How does a small helical protein hold on to a surface where oily side chains sit among charged ones and stretches of bare backbone? The oily groups favor being covered, while the polar groups give up water at a cost unless they find a partner. That is the problem posed by this site on an XRE family transcriptional regulator.

The target sequence, which may be one domain of the protein: MKTLDSFVEEYERIQPEMDVIRAIVDARISQNLTQKQLAERTGINQADISKLENGTRNPSLNLLKRLAEGMGMVLKIEFVPKAKV

The starting design, an 83-residue minibinder: SSAIAKLPPSEKAELSAELQVAIDAFSKASDALGSKLGSAMRYADDRDDIAGMTEILKMQDALDAIVHDVYLTVKRTIKELNQ

Predicted structure:
Amino acid sequence: MKTLDSFVEEYERIQPEMDVIRAIVDARISQNLTQKQLAERTGINQADISKLENGTRNPSLNLLKRLAEGMGMVLKIEFVPKAKV
Amino acid sequence: SSAIAKLPPSEKAELSAELQVAIDAFSKASDALGSKLGSAMRYADDRDDIAGMTEILKMQDALDAIVHDVYLTVKRTIKELNQ
């Protein structure tokens, strides 16, 4: 069983990856696409899209670019200053 | 809050121990709910249910917001316990 510090550390470790995953799912649904339809548009295996969206693999920049193109969207990445807490 | 920082060391230790238990339980519950929402999303996706996927995504976003608020609260509390 982990300390309060370990809860904070784990959250901070995984959160950027979870943010990317959520953004992909949100974008796909905003375009009224199923995983199968996105697979058809991109040539990416539907199983690989499912694994990505379930957090079982980390997407490469190249994969993000292919997904954005298949969704008809522009990939934009921002670095923002941390909010003080 | 500054109220936590003002606690005697024995009460800070007790609060820290109690919070550890609560955070462990919260983490397990939020993971379980997240897993069930993920299963519901796969179910809607398999059936081309866009409206269902949209509804479940809103629930996932709400859970994410709750987890984030707990995270911020724990960070603040650690800071106060160390003062």

Every structure here is predicted, and every change in binding is a computational model's judgment, with nothing measured.

The binder begins with two helices lying against the target. Its L19, I23, V67, V70, Y71, V74 and I78 cover the target's helical L4, F7, V8 and Y11. Farther along, binder M41, M53 and L57 gather around target I29, while binder D45 and D64 form salt bridges with target R28 and R22, respectively. Each step makes one mutation in the incumbent, the best binder so far, and is compared with it.

What happens when Q20D puts a short, acidic side chain in place of a glutamine in the binder's first helix?

Result: The mutant comes out ahead in the prediction. The glutamine simply rests against target T3. The aspartate touches target M1 and T3 and hydrogen bonds to the backbone of M1, T3 and L4, while binder F26 gains contact with target F7. Backbone NH groups at the start of a helix lack their usual partners, so a carboxylate probably helps by satisfying them. Q20D is carried forward.

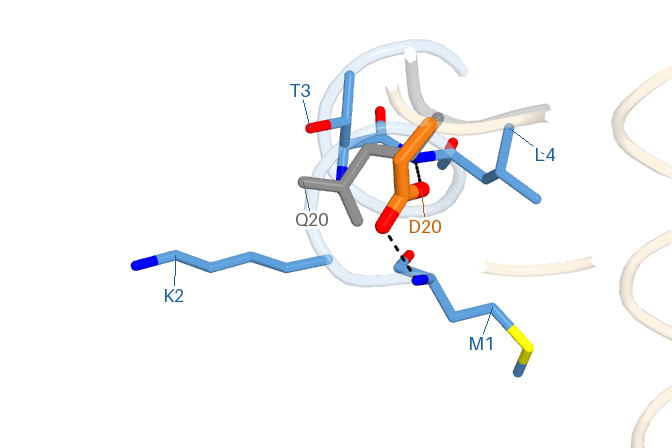
Q20D beside target M1, K2, T3 and L4, with the old side chain in gray, the new one in orange and the target's residues in blue. Each close-up shows one of several predicted models, with close polar atoms joined by dashes; a bond that most other predictions lack is treated as absent in the text.

One turn along the same helix, how does D24L fare, exchanging an acid for an oily side chain?

Result: The prediction puts it about level with the incumbent. In the current design the aspartate only grazes target T3, and the leucine finds no lasting contact. A hydrophobic group generally needs a surface to bury against, and this one appears to have none. The binder keeps D24.

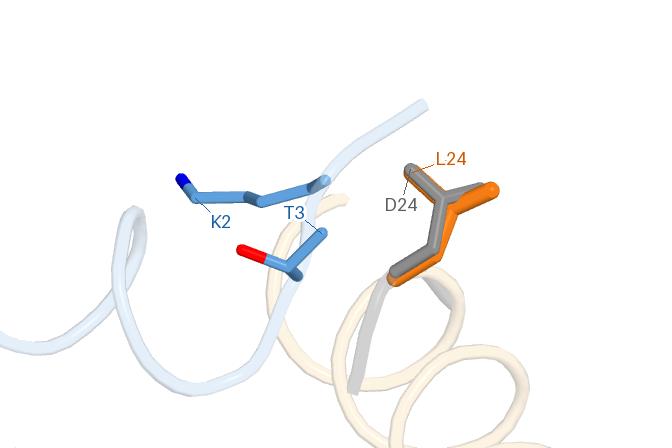
D24L, shown with target K2 and T3.

What does S16R do, replacing a small serine in the first helix with a long, positive arginine?

Result: This design moves ahead in the prediction. The serine's hydrogen bond to the backbone of target M1 is lost, and the arginine only brushes target L4 and D5. Elsewhere, binder D24 gains a hydrogen bond to the backbone of target K2. That bond, or attraction to the acidic D5, may contribute, though such light contacts do not settle the cause. R16 joins the incumbent.

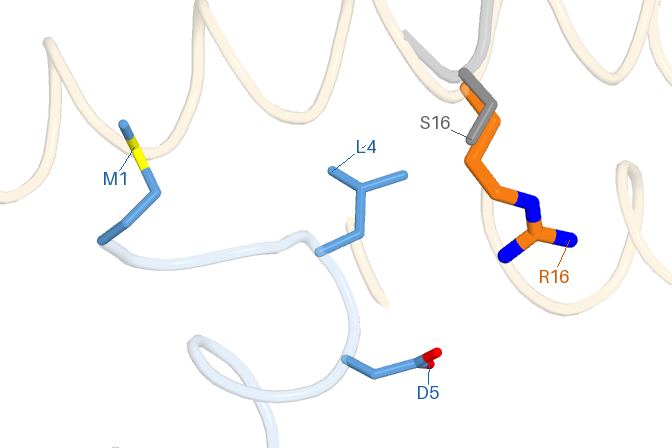
S16R, shown with target M1, L4 and D5.

Does it matter if L19M swaps a branched leucine in the first helix for a more flexible methionine?

Result: The two come out about even in the prediction. Both side chains lie against target L4, and either seems able to supply the hydrophobic cover. Binder R16 also forms a salt bridge with target D5 in this model, without any overall gain. L19 stays.

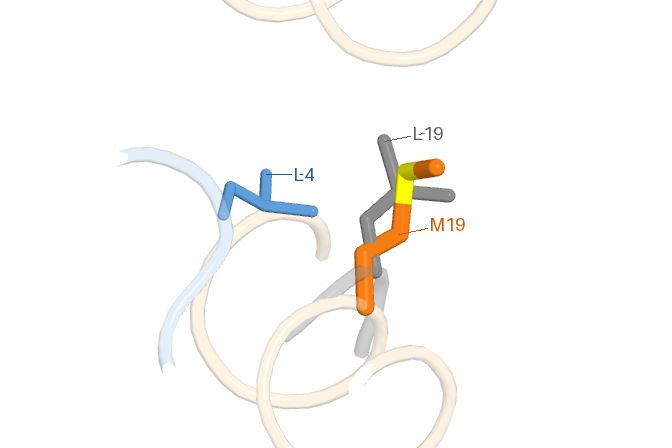
L19M, shown with target L4.

In the binder's second helix, what follows when D61F replaces an aspartate with an aromatic ring?

Result: Predicted binding is essentially unchanged. The aspartate has mixed surroundings, forming a salt bridge with target R22 while sitting near the like charge of target D26. Phenylalanine lies against both residues and carries no charge. Losing an attraction along with a repulsion may leave the balance where it was. The mutation is set aside.

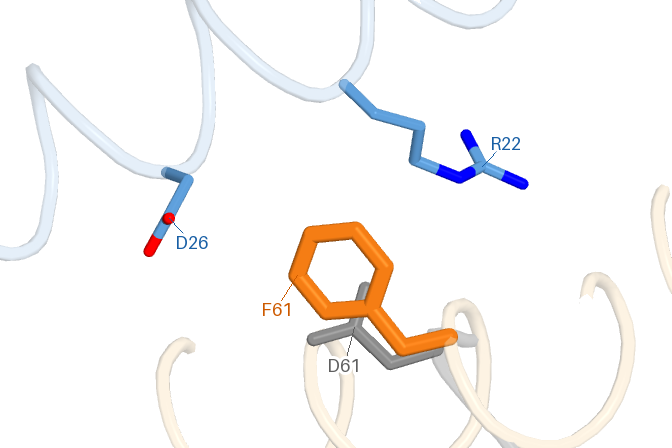
D61F, shown with target R22 and D26.

How does the design respond to T54K, which puts a lysine in place of a threonine early in the second helix?

Result: In the prediction, T54K comes out ahead of the incumbent. Threonine scarcely reaches target I29, whereas lysine lies along it and hydrogen bonds to N32 in the adjoining target loop. Lysine's two parts plausibly explain the gain: a hydrocarbon stem suits the isoleucine, and an amino tip suits the asparagine. K54 is kept.

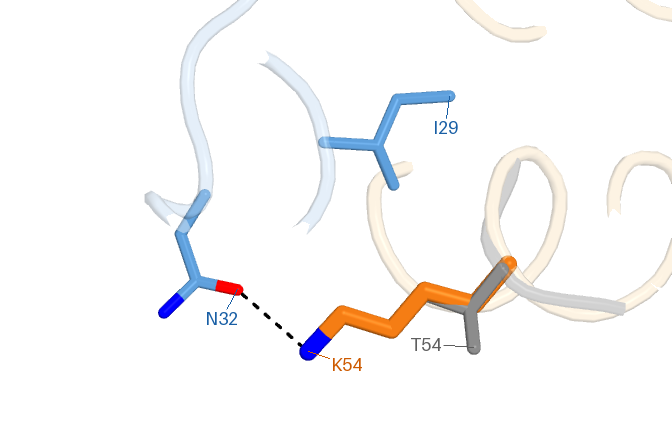
T54K, shown with target I29 and N32.

What if D61R reverses the charge at binder position 61?

Result: The arginine variant pulls ahead in the prediction. The old salt bridge with target R22 gives way to one with target D26, previously a like-charged neighbor. The new arginine is itself close to the positive R22, but it also rests against that residue and hydrogen bonds to its backbone. Binder D64 gains packing against target R22, and binder L57 loses its contact with target D26.

Since phenylalanine removes the acid without benefit, the gain probably comes from the polar partnerships that arginine adds. R61 becomes part of the incumbent.

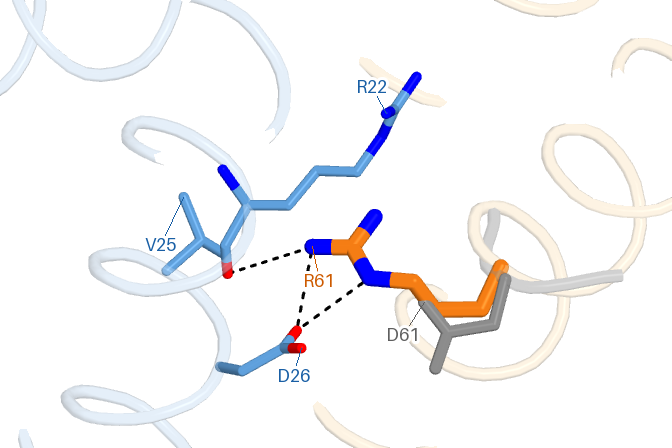
D61R, shown with target R22, V25 and D26.

Does M53L, a change from methionine to leucine in the second helix, shift the balance?

Result: It lands neither ahead nor behind in the prediction. Methionine touches target I29 and T34, while leucine keeps only I29. Binder I50 picks up target L33, and binder D45 loses its packing against target T34. The contacts around this loop seem to be redistributed with little net effect, and M53 remains.

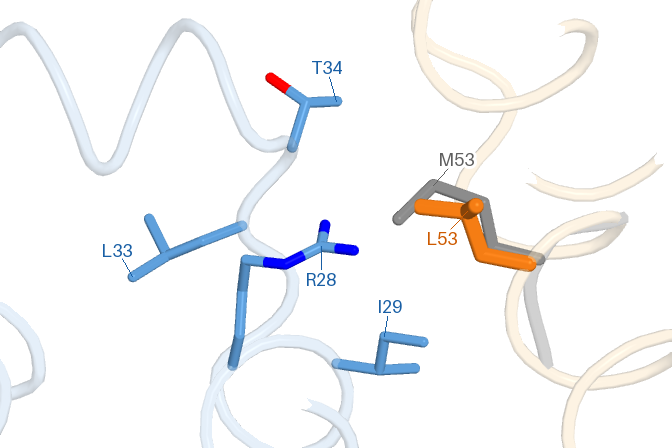
M53L, shown with target R28, I29, L33 and T34.

What comes of K75M, which trades a lysine late in the second helix for an uncharged chain of similar shape?

Result: The prediction is roughly a tie. Methionine preserves the contact with target V8 but gives up the salt bridge to target E12. Salt bridges near water often contribute little, because both charges are well solvated when apart, and that may be the case here. The incumbent retains K75.

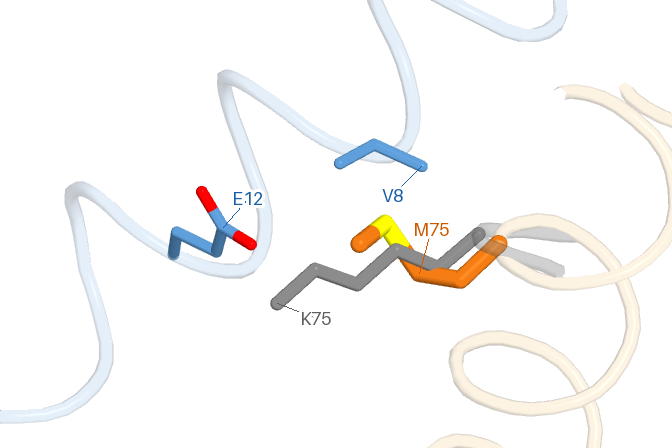
K75M, shown with target V8 and E12.

How does D24E compare, keeping the charge in the first helix but lengthening the side chain by one carbon?

Result: Glutamate comes out level with aspartate in the prediction. It still touches target M1 but lacks the hydrogen bond to the backbone of target K2. This suggests that the bond is dispensable, and makes it a less likely explanation for the earlier gain from S16R. D24 is retained.

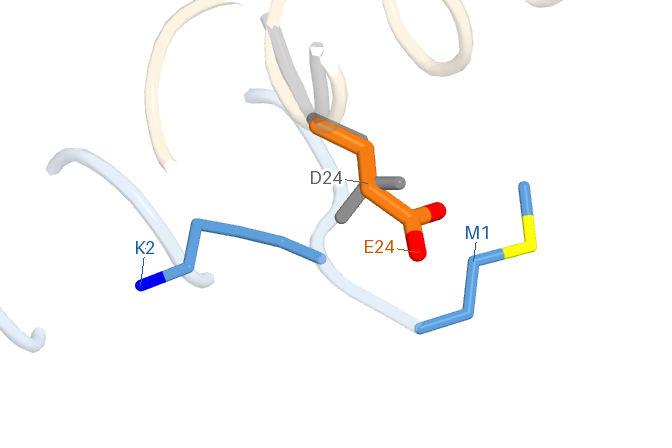
D24E, shown with target M1 and K2.

And what if D24M places a flexible, nonpolar methionine there?

Result: Again the prediction hardly moves. Methionine settles against target K2, replacing the aspartate's contact with target M1 and its bond to the K2 backbone. With leucine, glutamate and methionine all matching aspartate, this position appears to have little chemical preference. The incumbent stands.

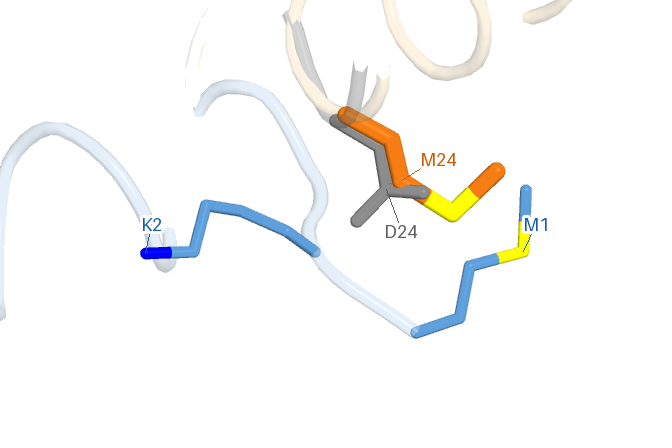
D24M, shown with target M1 and K2.

What is the effect of Y71I, which replaces a tyrosine in the second helix with a smaller, branched isoleucine?

Result: The mutant keeps pace with the incumbent in the prediction. Tyrosine lies against target V8, Y11 and E12 and hydrogen bonds to E12. Isoleucine keeps V8 and Y11, gives up E12 and reaches target F7. Binder H68 also loses packing against target Y11, as does binder I78 against target V8. The new hydrophobic contact may offset these losses. Y71 is kept.

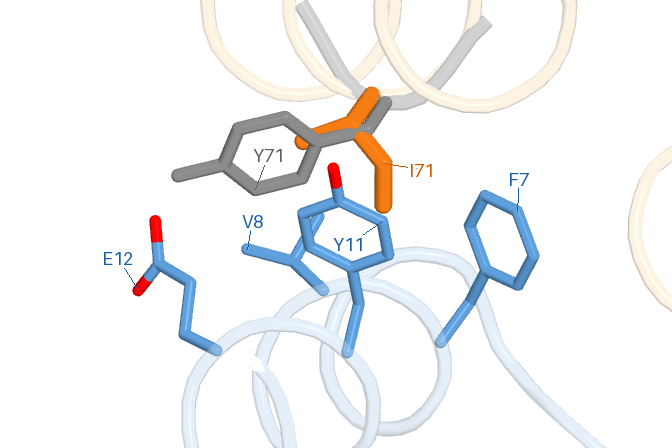
Y71I, shown with target F7, V8, Y11 and E12.

Does anything change when S27N exchanges a hydroxyl for an amide in the first helix?

Result: Predicted binding stays about the same. Serine and asparagine both rest against target K2, which binder D24 now packs against too. The amide finds no hydrogen bond to the target, so it seems to do much the same job as the smaller serine. S27 stays.

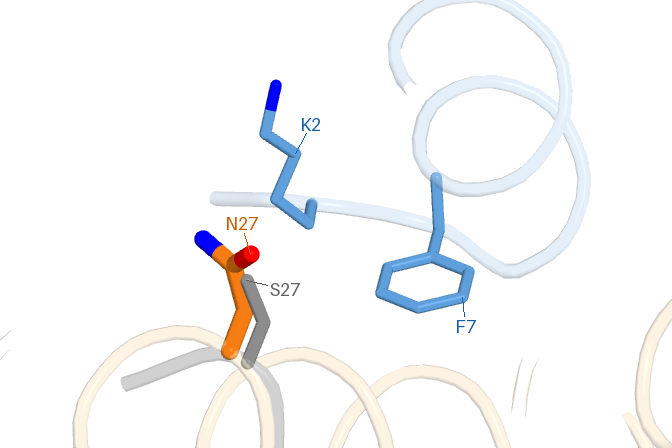
S27N, shown with target K2 and F7.

At the end of the first helix, how does D46N fare, removing a charge while nearly preserving shape?

Result: This step ends even in the prediction. Either side chain only skims target Q46, so the position is probably too peripheral for the difference between acid and amide to register. The mutation is not carried forward.

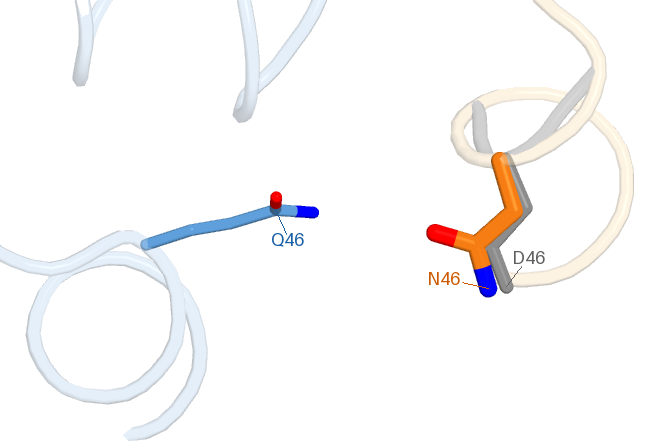
D46N, shown with target Q46.

What happens when F26D turns a large aromatic residue in the first helix into a small acid?

Result: The design comes out about level in the prediction. Phenylalanine touches target F7, and aspartate has no consistent contact with the target. Losing an aromatic contact might be expected to hurt, but binder Y71 now reaches target F7 and may compensate. The incumbent keeps F26.

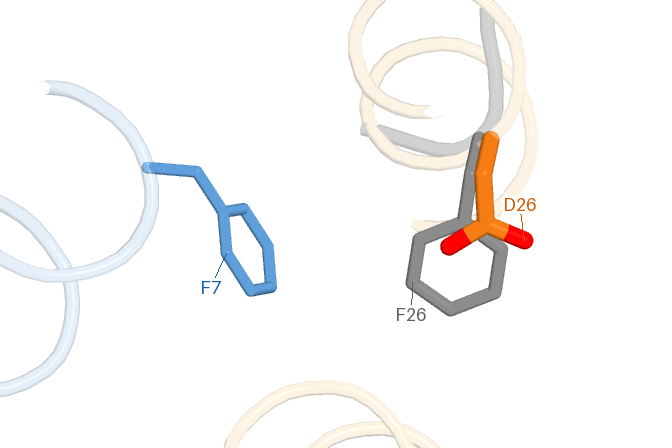
F26D, shown with target F7.

How does V67F compare, enlarging a valine in the second helix to phenylalanine?

Result: Little separates the two in the prediction. Valine touches target Y11, and the larger ring reaches both Y11 and target F7. The contacts do not explain why the extra reach brings no benefit, although other binder residues already cover F7. V67 remains.

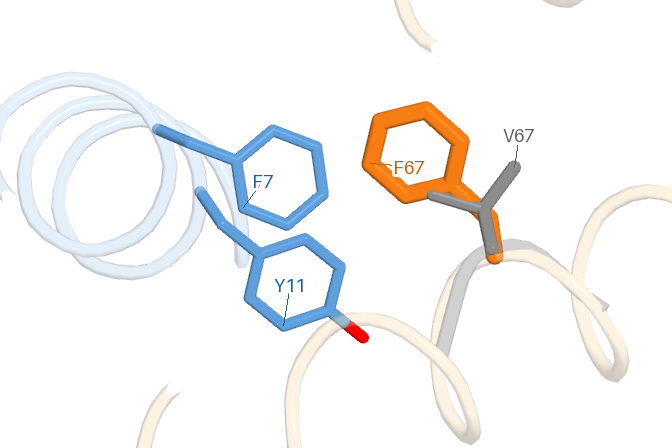
V67F, shown with target F7 and Y11.

What does K75W do, putting a bulky tryptophan in place of the lysine at binder position 75?

Result: It draws roughly even with the incumbent in the prediction. Lysine leans on target V8 and forms a salt bridge with target E12, whereas tryptophan makes only glancing contact with either. Together with K75M, this suggests that the interface depends little on the lysine's interactions. The incumbent is unchanged.

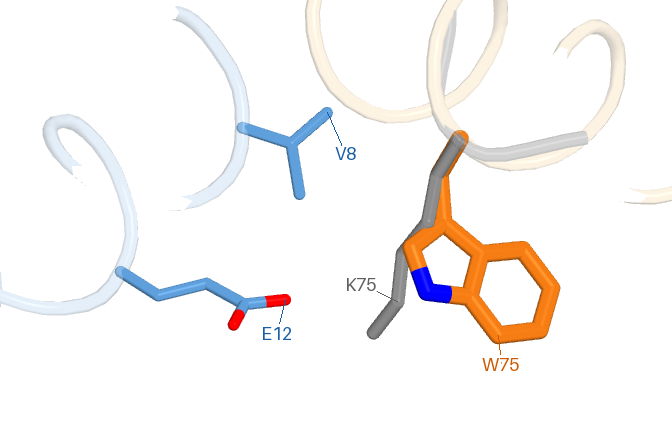
K75W, shown with target V8 and E12.

The best design of the series combines S16R, Q20D, T54K and D61R. It comes out far ahead of the starting design in the prediction, and its interface is modelled with confidence.

Its sequence: SSAIAKLPPSEKAELRAELDVAIDAFSKASDALGSKLGSAMRYADDRDDIAGMKEILKMQRALDAIVHDVYLTVKRTIKELNQ

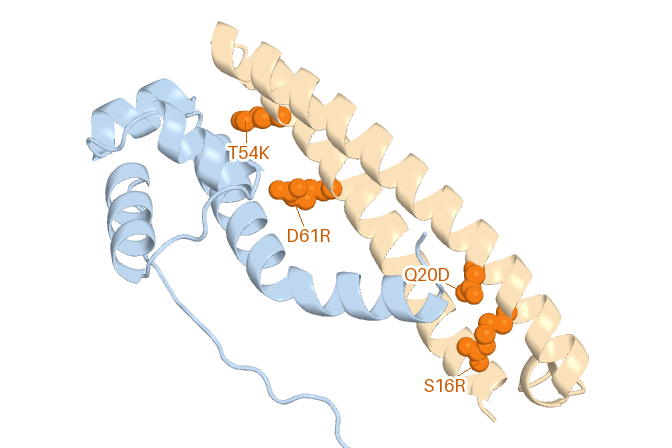
The whole final complex, with the target in pale blue, the binder in pale orange and the side chains that differ from the start as orange spheres.

The predictions favor a binder that covers two hydrophobic areas and places well-matched polar groups around them. Binder L19, I23, V67, V70, Y71, V74 and I78 supply nonpolar surface for target L4, F7, V8 and Y11, while binder M41, M53 and L57 do so for target I29. Binder D45 and D64 keep their salt bridges to target R28 and R22. Most of these positions are never varied, so their importance is inferred from the modelled contacts alone.

The predicted gains come from matching particular polar features. Binder position 20 favors an aspartate facing the backbone where the target's first helix begins. Position 16 favors an arginine, which pairs with target D5 in the final model. Position 54 favors a lysine long enough to cross target I29 and reach N32, and position 61 an arginine that pairs with target D26 while bonding to the backbone of R22.

Binder positions 24 and 75 tolerate quite different side chains, and the single alternatives tried at 19, 26, 27, 46, 53, 67 and 71 make little difference. The predictions therefore argue against leaving an acid opposite target D26, using a side chain too short to reach target N32, or relying on extra hydrophobic bulk alone. They favor keeping the oily areas covered and giving the nearby backbone and polar side chains partners of suitable length and charge.